Fitting a minibinder to a Streptomyces SH3 domain-containing protein

The surface this binder covers is a patch of strands, loops and a short helix, where aromatic side chains sit among small polar residues and arginines. It belongs to an SH3 domain-containing protein from Streptomyces. Every structure here is a computed model, and every binding outcome is a prediction rather than a measurement.

The target sequence is: MRNVLRATVVAGATLALGGMTLAGTAQAATAGFFLGDGVNIRSCAYTSCTVVGQGQRLQTFNVDCWTDGTSVSGSTVWVRGRNAATGVYGYASAVYVNSSGNGTPGSGDRWRYYAPHC

The starting binder, 64 residues forming two helices, is: QQKHLTPEQRREQYRLLRELLEERERAVARVFAAGGPDSHEQIFAIARESGAKMVALIQAFQAQ

Computed backbone of the complex, before any changes:
């Protein structure tokens, strides 16, 4: 129980009401963050889909659902969400959005548990 | 909007994010070990709570 971590979490969770609706409203998104720079956000869950924006390392991606799409790095899992830094909304391969506990690129498959299916 | 974090601030931000992710993984592991019929709902709730903490942490560094 570290003062910095506890104070940060409490303050952020309590004070974030001004900028975000974390107070248990309808379908709260599951926040993740991009694991690398230049992650494409696309209009659908396939690598053939139009790129509508990008995510950069540590930008928050507010995920509202997951779906299957083009296999990327051995995973078919994609997440749909909004890049909180830019407002861009679309699909990114889940392998580039944090899905494990150590911050390295993962399989992305845990997003099947972290968000509802689209 | 990533504002001007020094390398030291960036390393500290990443360290704290990693601690939150490790906490999430421990909580998820306990749910998997218990194996109850509501495990998926419990994991979903854990992920949402962890995500909110990560956002707050990122925003706290940007407010500096």
């Amino acid at each position: 129980m570290r003062n910095v971590l506890r104070a940060t979490v409490v303050a952020g969770a309590t004070l974030a009401l001004g900028g975000m609706t974390l107070a248990g409203t309808a379908q709260a998104a599951t926040a993740g963050f991009f694991l690398g720079d230049g992650v494409n956000i696309r209009s659908c869950a396939y690598t053939s889909c139009t790129v509508v924006g990008q995510g950069q390392r540590l930008q928050t991606f507010n995920v509202d659902c997951w779906t299957d799409g083009t296999s990327v790095s051995g995973s078919t899992v994609w997440v749909r969400g909004r890049n909180a830094a830019t407002g861009v909304y679309g699909y990114a391969s889940a392998v580039y959005v944090n899905s494990s506990g150590n911050g390295t690129p993962g399989s992305g498959d845990r997003w099947r548990y972290y968000a509802p299916h689209c | 909007q990533q504002k001007h974090l020094t390398p030291e601030q960036r390393r500290e931000q990443y360290r704290l994010l990693r601690e939150l992710l490790e906490e999430r993984e421990r909580a998820v592991a306990r749910v998997f070990a218990a194996g109850g019929p509501d495990s998926h709902e419990q994991i979903f709730a854990i992920a949402r709570e962890s995500g909110a903490k990560m956002v707050a942490l990122i925003q706290a560094f940007q407010a500096q």

On binder helix 1, L21 rests against target F33 and N98, while E25 forms a salt bridge with target R110 and a hydrogen bond to Y114. From helix 2, I43, F44 and A47 gather around that same tyrosine. Each candidate is made from, and compared with, the best design so far, called the template.

The first candidate is L20F, at a helix 1 leucine with no lasting target contact. Predicted binding neither gains nor loses, and the template stays. The binder shifts position, but the phenylalanine also finds no steady partner, which may explain the indifference.

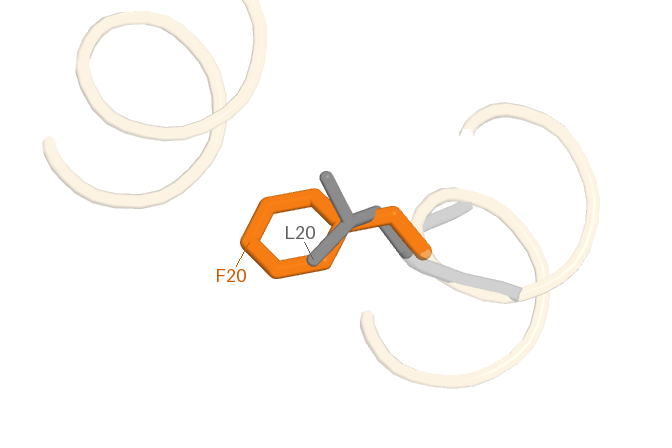
L20F, with the old binder overlaid on the new pose, the old side chain gray and the new orange; target residues, blue in other close-ups, are too distant to draw. These views use one predicted model apiece and draw its polar contacts as dashes; the text follows the consensus of the predictions, so the two can differ.

R24W replaces a helix 1 arginine that lies against target Y114. With tryptophan there, the binder is expected to hold more loosely, and the mutation is dropped. The complex cannot be modelled reliably; perhaps rigid rings fit poorly where a flexible chain lay.

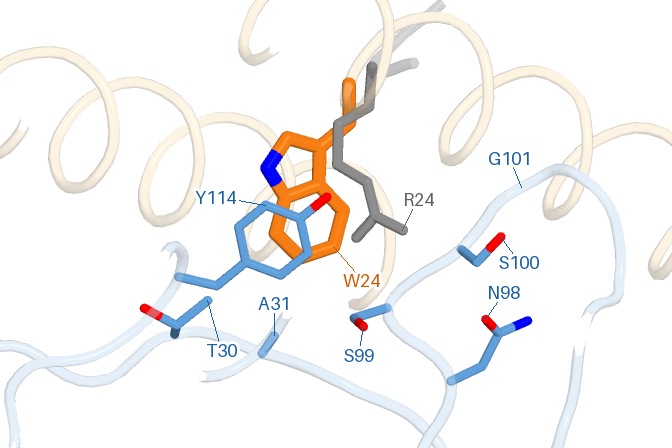
R24W with target residues including N98, S99 and Y114.

R18P changes a helix 1 arginine that has no stable partner on the target. The candidate is predicted to bind more weakly and is discarded. Its placement is uncertain, but proline lacks the backbone hydrogen bond donor a helix needs and may distort helix 1.

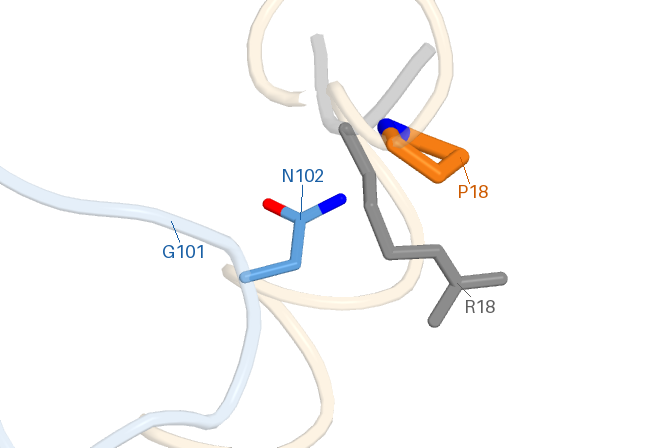
R18P near target G101 and N102.

M54R puts a charge on helix 2 where methionine meets target F33. The computed effect is harmful, so methionine stays. No dependable arrangement emerges, plausibly because burying a charge in a nonpolar contact is costly.

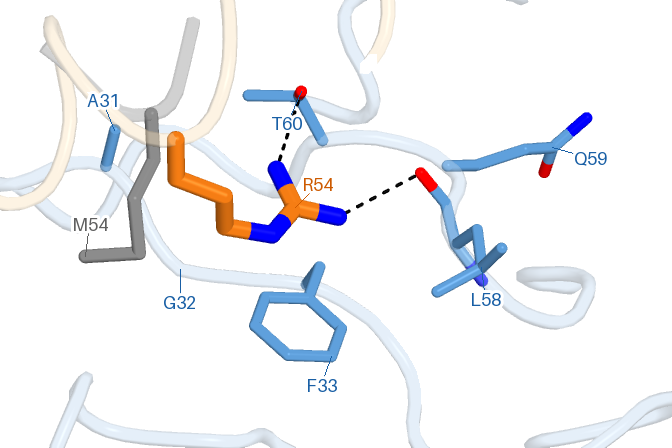
M54R with target residues including F33, L58 and T60.

L17V shortens a helix 1 leucine that grazes target L58. The modelled grip is about as tight as before, and the template is retained. The candidate's position is uncertain, so contacts cannot explain the tie.

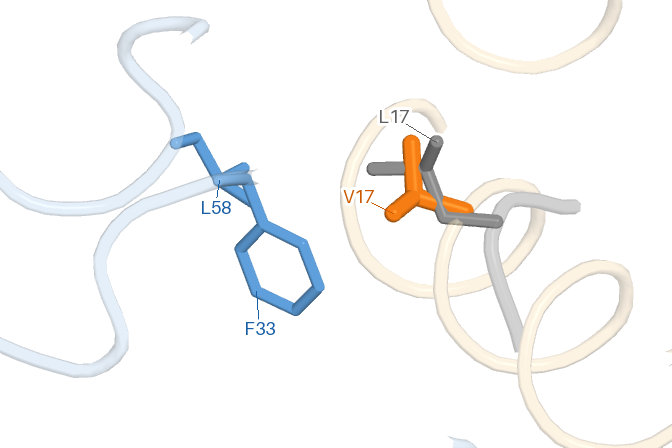
L17V beside target F33 and L58.

K53L replaces a helix 2 lysine that makes no persistent target contact. This candidate is predicted to associate less readily and is set aside. It cannot be placed with confidence, and the cause remains unclear.

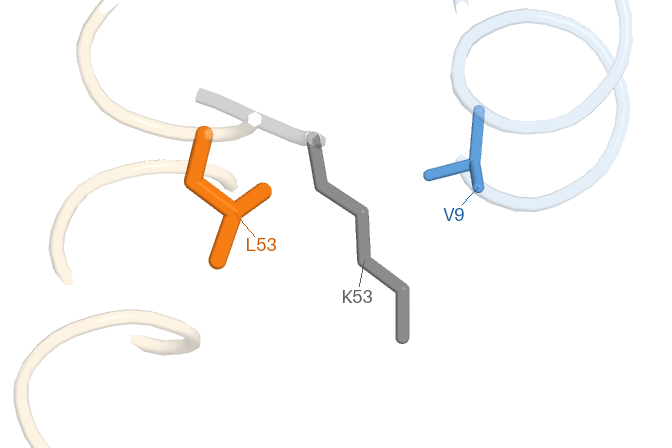
K53L overlaid on the earlier pose, with target V9.

R48Q removes a charge from helix 2, where arginine brushes target A28, A29 and T30. In predicted binding this is a large improvement, and it becomes the template. Glutamine brushes the same residues, so the contacts do not account for the gain.

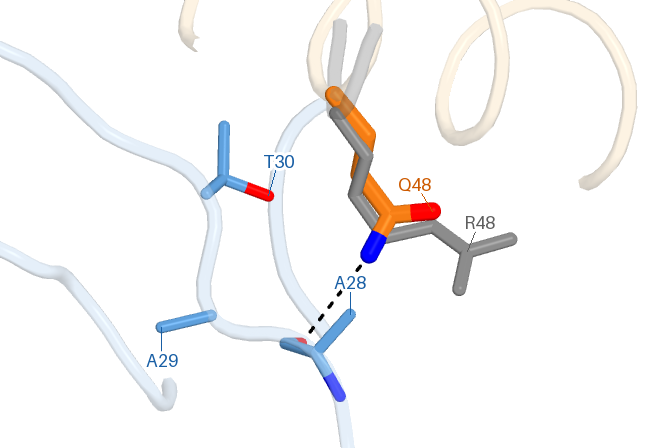
R48Q beside target A28, A29 and T30.

F32R replaces a helix 1 phenylalanine that now leans on target R110 and Y113. The binder is then expected to hold far more loosely, and the template stands. The arginine still meets Y113 but lies close to R110, suggesting repulsion between positive charges in this arrangement.

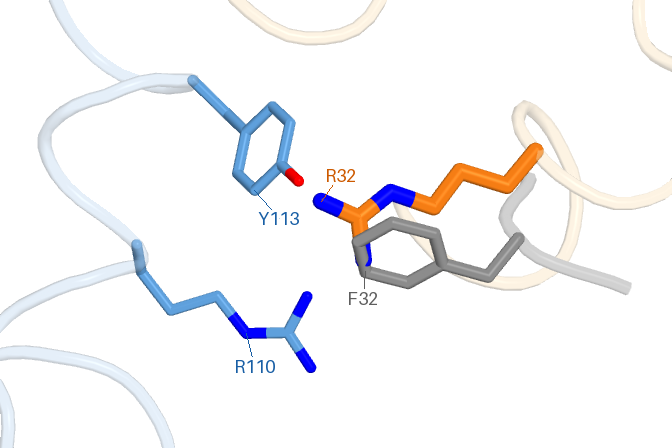
F32R beside target R110 and Y113.

L21D introduces an acid where the helix 1 leucine now contacts target N98, S100 and G101. Stronger binding is predicted, and the mutation is carried forward. Aspartate only skims the target loop from S99 to N102, while binder Q48 settles against target T30. A small polar group may suit this polar loop better than leucine does.

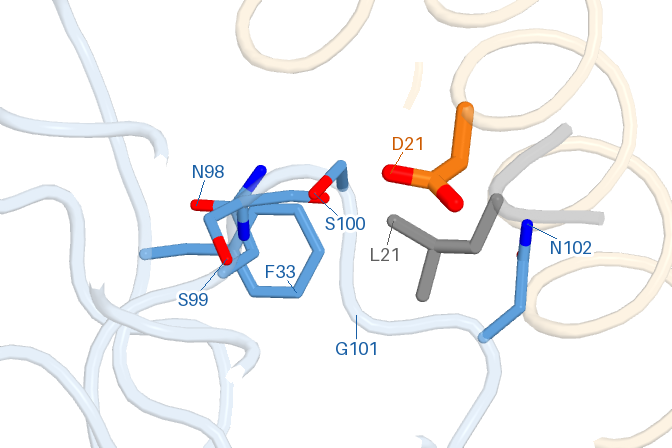
L21D with target F33 and the loop from N98 to N102.

Next comes R24F/F32R/A47I. In the template, R24 hydrogen bonds to target Y114 and the S99 backbone, F32 touches target Y113, and A47 touches target Y114. The combination is computed to be very harmful and is rejected. No reliable complex results. Phenylalanine cannot make arginine's hydrogen bonds, but the blame cannot be pinned on one mutation.

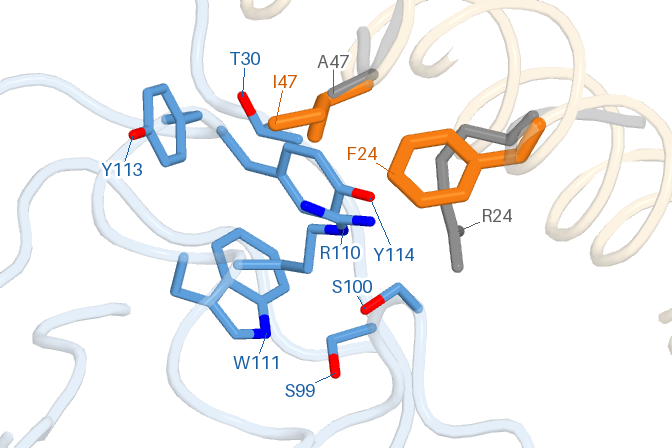
R24F and A47I overlaid on the earlier pose, with target residues including S99, Y113 and Y114.

R24Q/F44W/A52V alters that same arginine and two helix 2 residues: F44, which lies across target Y114, A115 and P116, and A52, which has no steady contact. The predicted grip is much looser, leaving the template unchanged. The geometry is unresolved, though lost reach at position 24 or crowding at 44 could contribute.

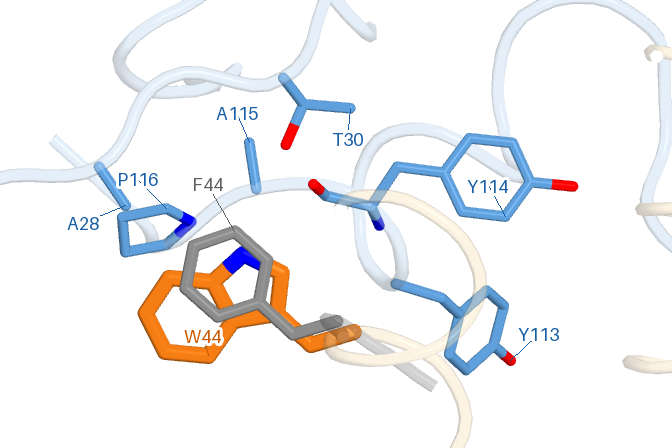
F44W with target residues including Y114, A115 and P116.

In D21H/E22S/I58M, the outgoing aspartate skims the target loop around S100, the helix 1 glutamate has no regular partner, and the helix 2 isoleucine contacts target F33. The candidate is expected to associate less readily and is not kept. H21 meets target S100, S22 stays free, and M58 reaches target F33 and L58. Elsewhere, binder L17 and Q48 lose their packing against target F33 and T30, and binder R24 loses its hydrogen bond to Y114. Those losses may outweigh the additions.

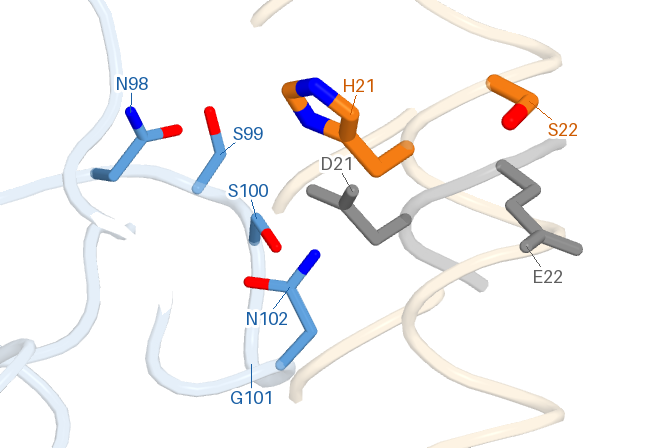
D21H and E22S by the target loop from N98 to N102.

Q1K/D21Y/R24M changes the binder's first residue, which hydrogen bonds to the backbone of target Q59, along with the loop-skimming D21 and the hydrogen-bonding R24. For predicted binding it is a large step backward, and the template remains. K1 has no steady contact, Y21 lies on target S99 and S100, and M24 touches target Y114 without hydrogen bonding. Lost polar bonds are a likely cause, although the mutations cannot be separated.

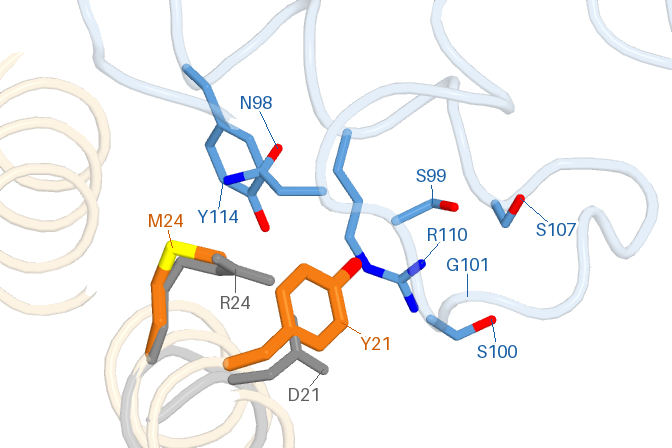
D21Y and R24M with target residues including S99, S100 and Y114.

Y14D replaces a helix 1 tyrosine resting on target L58. With it, the binder is predicted to hold more tightly, and it joins the template. The aspartate forms a salt bridge with target R57, a charge pairing apparently worth more than the ring's packing.

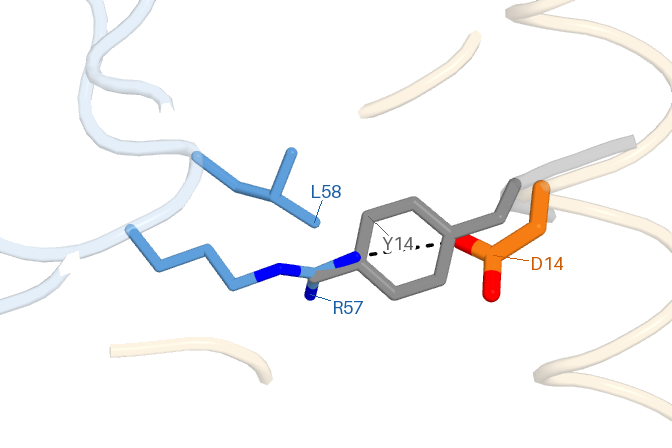
Y14D beside target R57 and L58.

Q48R restores the original arginine where glutamine sits against target T30. Weaker binding is expected, so the template keeps glutamine. Arginine contacts target A29 and T30, but binder R24 loses its hydrogen bond to target Y114 and binder H40 leaves target Y113. The cost may therefore arise away from the mutation.

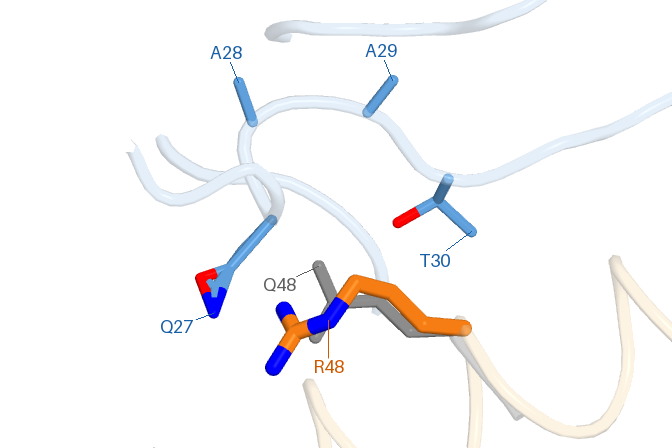
Q48R with target Q27, A28, A29 and T30.

F32R/I43T/Q48R changes a phenylalanine touching target Y113, a helix 2 isoleucine touching Y113 and Y114, and the glutamine on target T30. The computed effect is beneficial, and all three enter the template. The binder shifts: R32 hydrogen bonds to target Y113, T43 bonds to that tyrosine's backbone, and R48 lies along target A28 to T30. Binder D21 gains packing against target N98 and S99, as does E25 against target R110, while binder Q2 leaves target L58 and R24 loses its bond to Y114. Each arginine was unfavorable alone, so threonine may permit an arrangement that accommodates them, but I43T is never tested by itself.

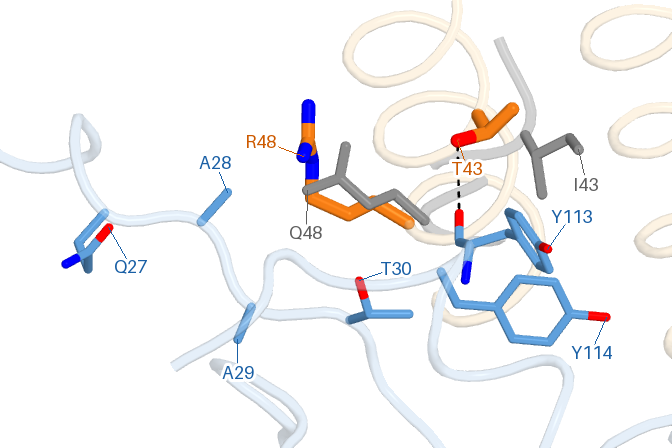
Q48R and I43T with target residues including A29, T30, Y113 and Y114.

E25L replaces the helix 1 glutamate that touches target S100, pairs with R110 and hydrogen bonds to Y114. The modelled grip is far looser, and glutamate stays. The binder moves, leucine meets target G103, D21 loses its packing against target N98 and S99, and R32 loses its bond to target Y113. The glutamate's polar interactions probably help hold the interface in register.

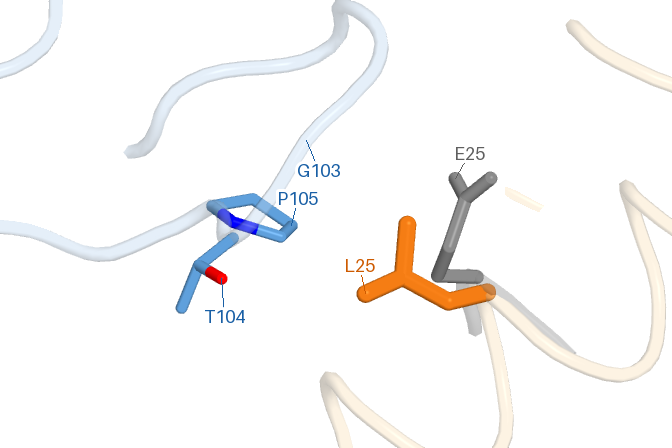
E25L, with the old binder overlaid on the new pose, near target G103, T104 and P105.

The best design overall is Y14D/L21D/F32R/I43T, with position 48 back at its original arginine. It is predicted to bind far better than the start, through a confidently modelled interface.

Its sequence is: QQKHLTPEQRREQDRLLRELDEERERAVARVRAAGGPDSHEQTFAIARESGAKMVALIQAFQAQ

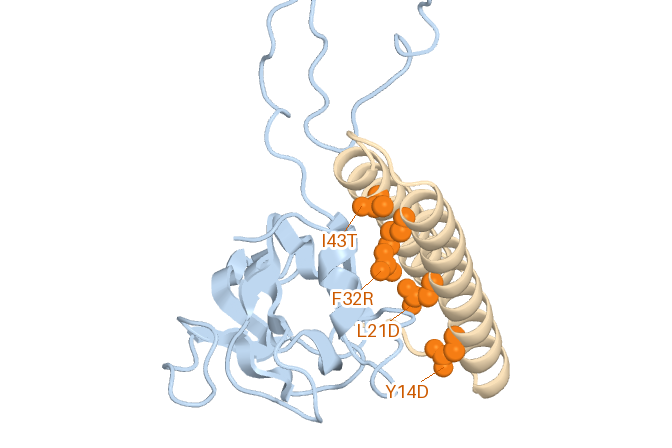
The final complex, with the target pale blue, the binder pale orange and side chains that differ from the start as orange spheres.

The predictions favor acids along binder helix 1: D14 for target R57, D21 for the loop at target N98, and especially E25 for target R110 and Y114. They also favor surrounding target Y114 with binder R24, V28, F44 and A47, and covering target F33 with the nonpolar L17, M54 and I58, though several of these assignments rest on contacts rather than isolated mutations. At target Y113, hydrogen bonds from binder R32 and T43 are favored as a set with R48; without that set, phenylalanine at 32 and glutamine at 48 fare better. The predictions argue against replacing binder R24, making position 25 nonpolar, placing arginine at 54 or leucine at 53, and putting proline in the middle of helix 1.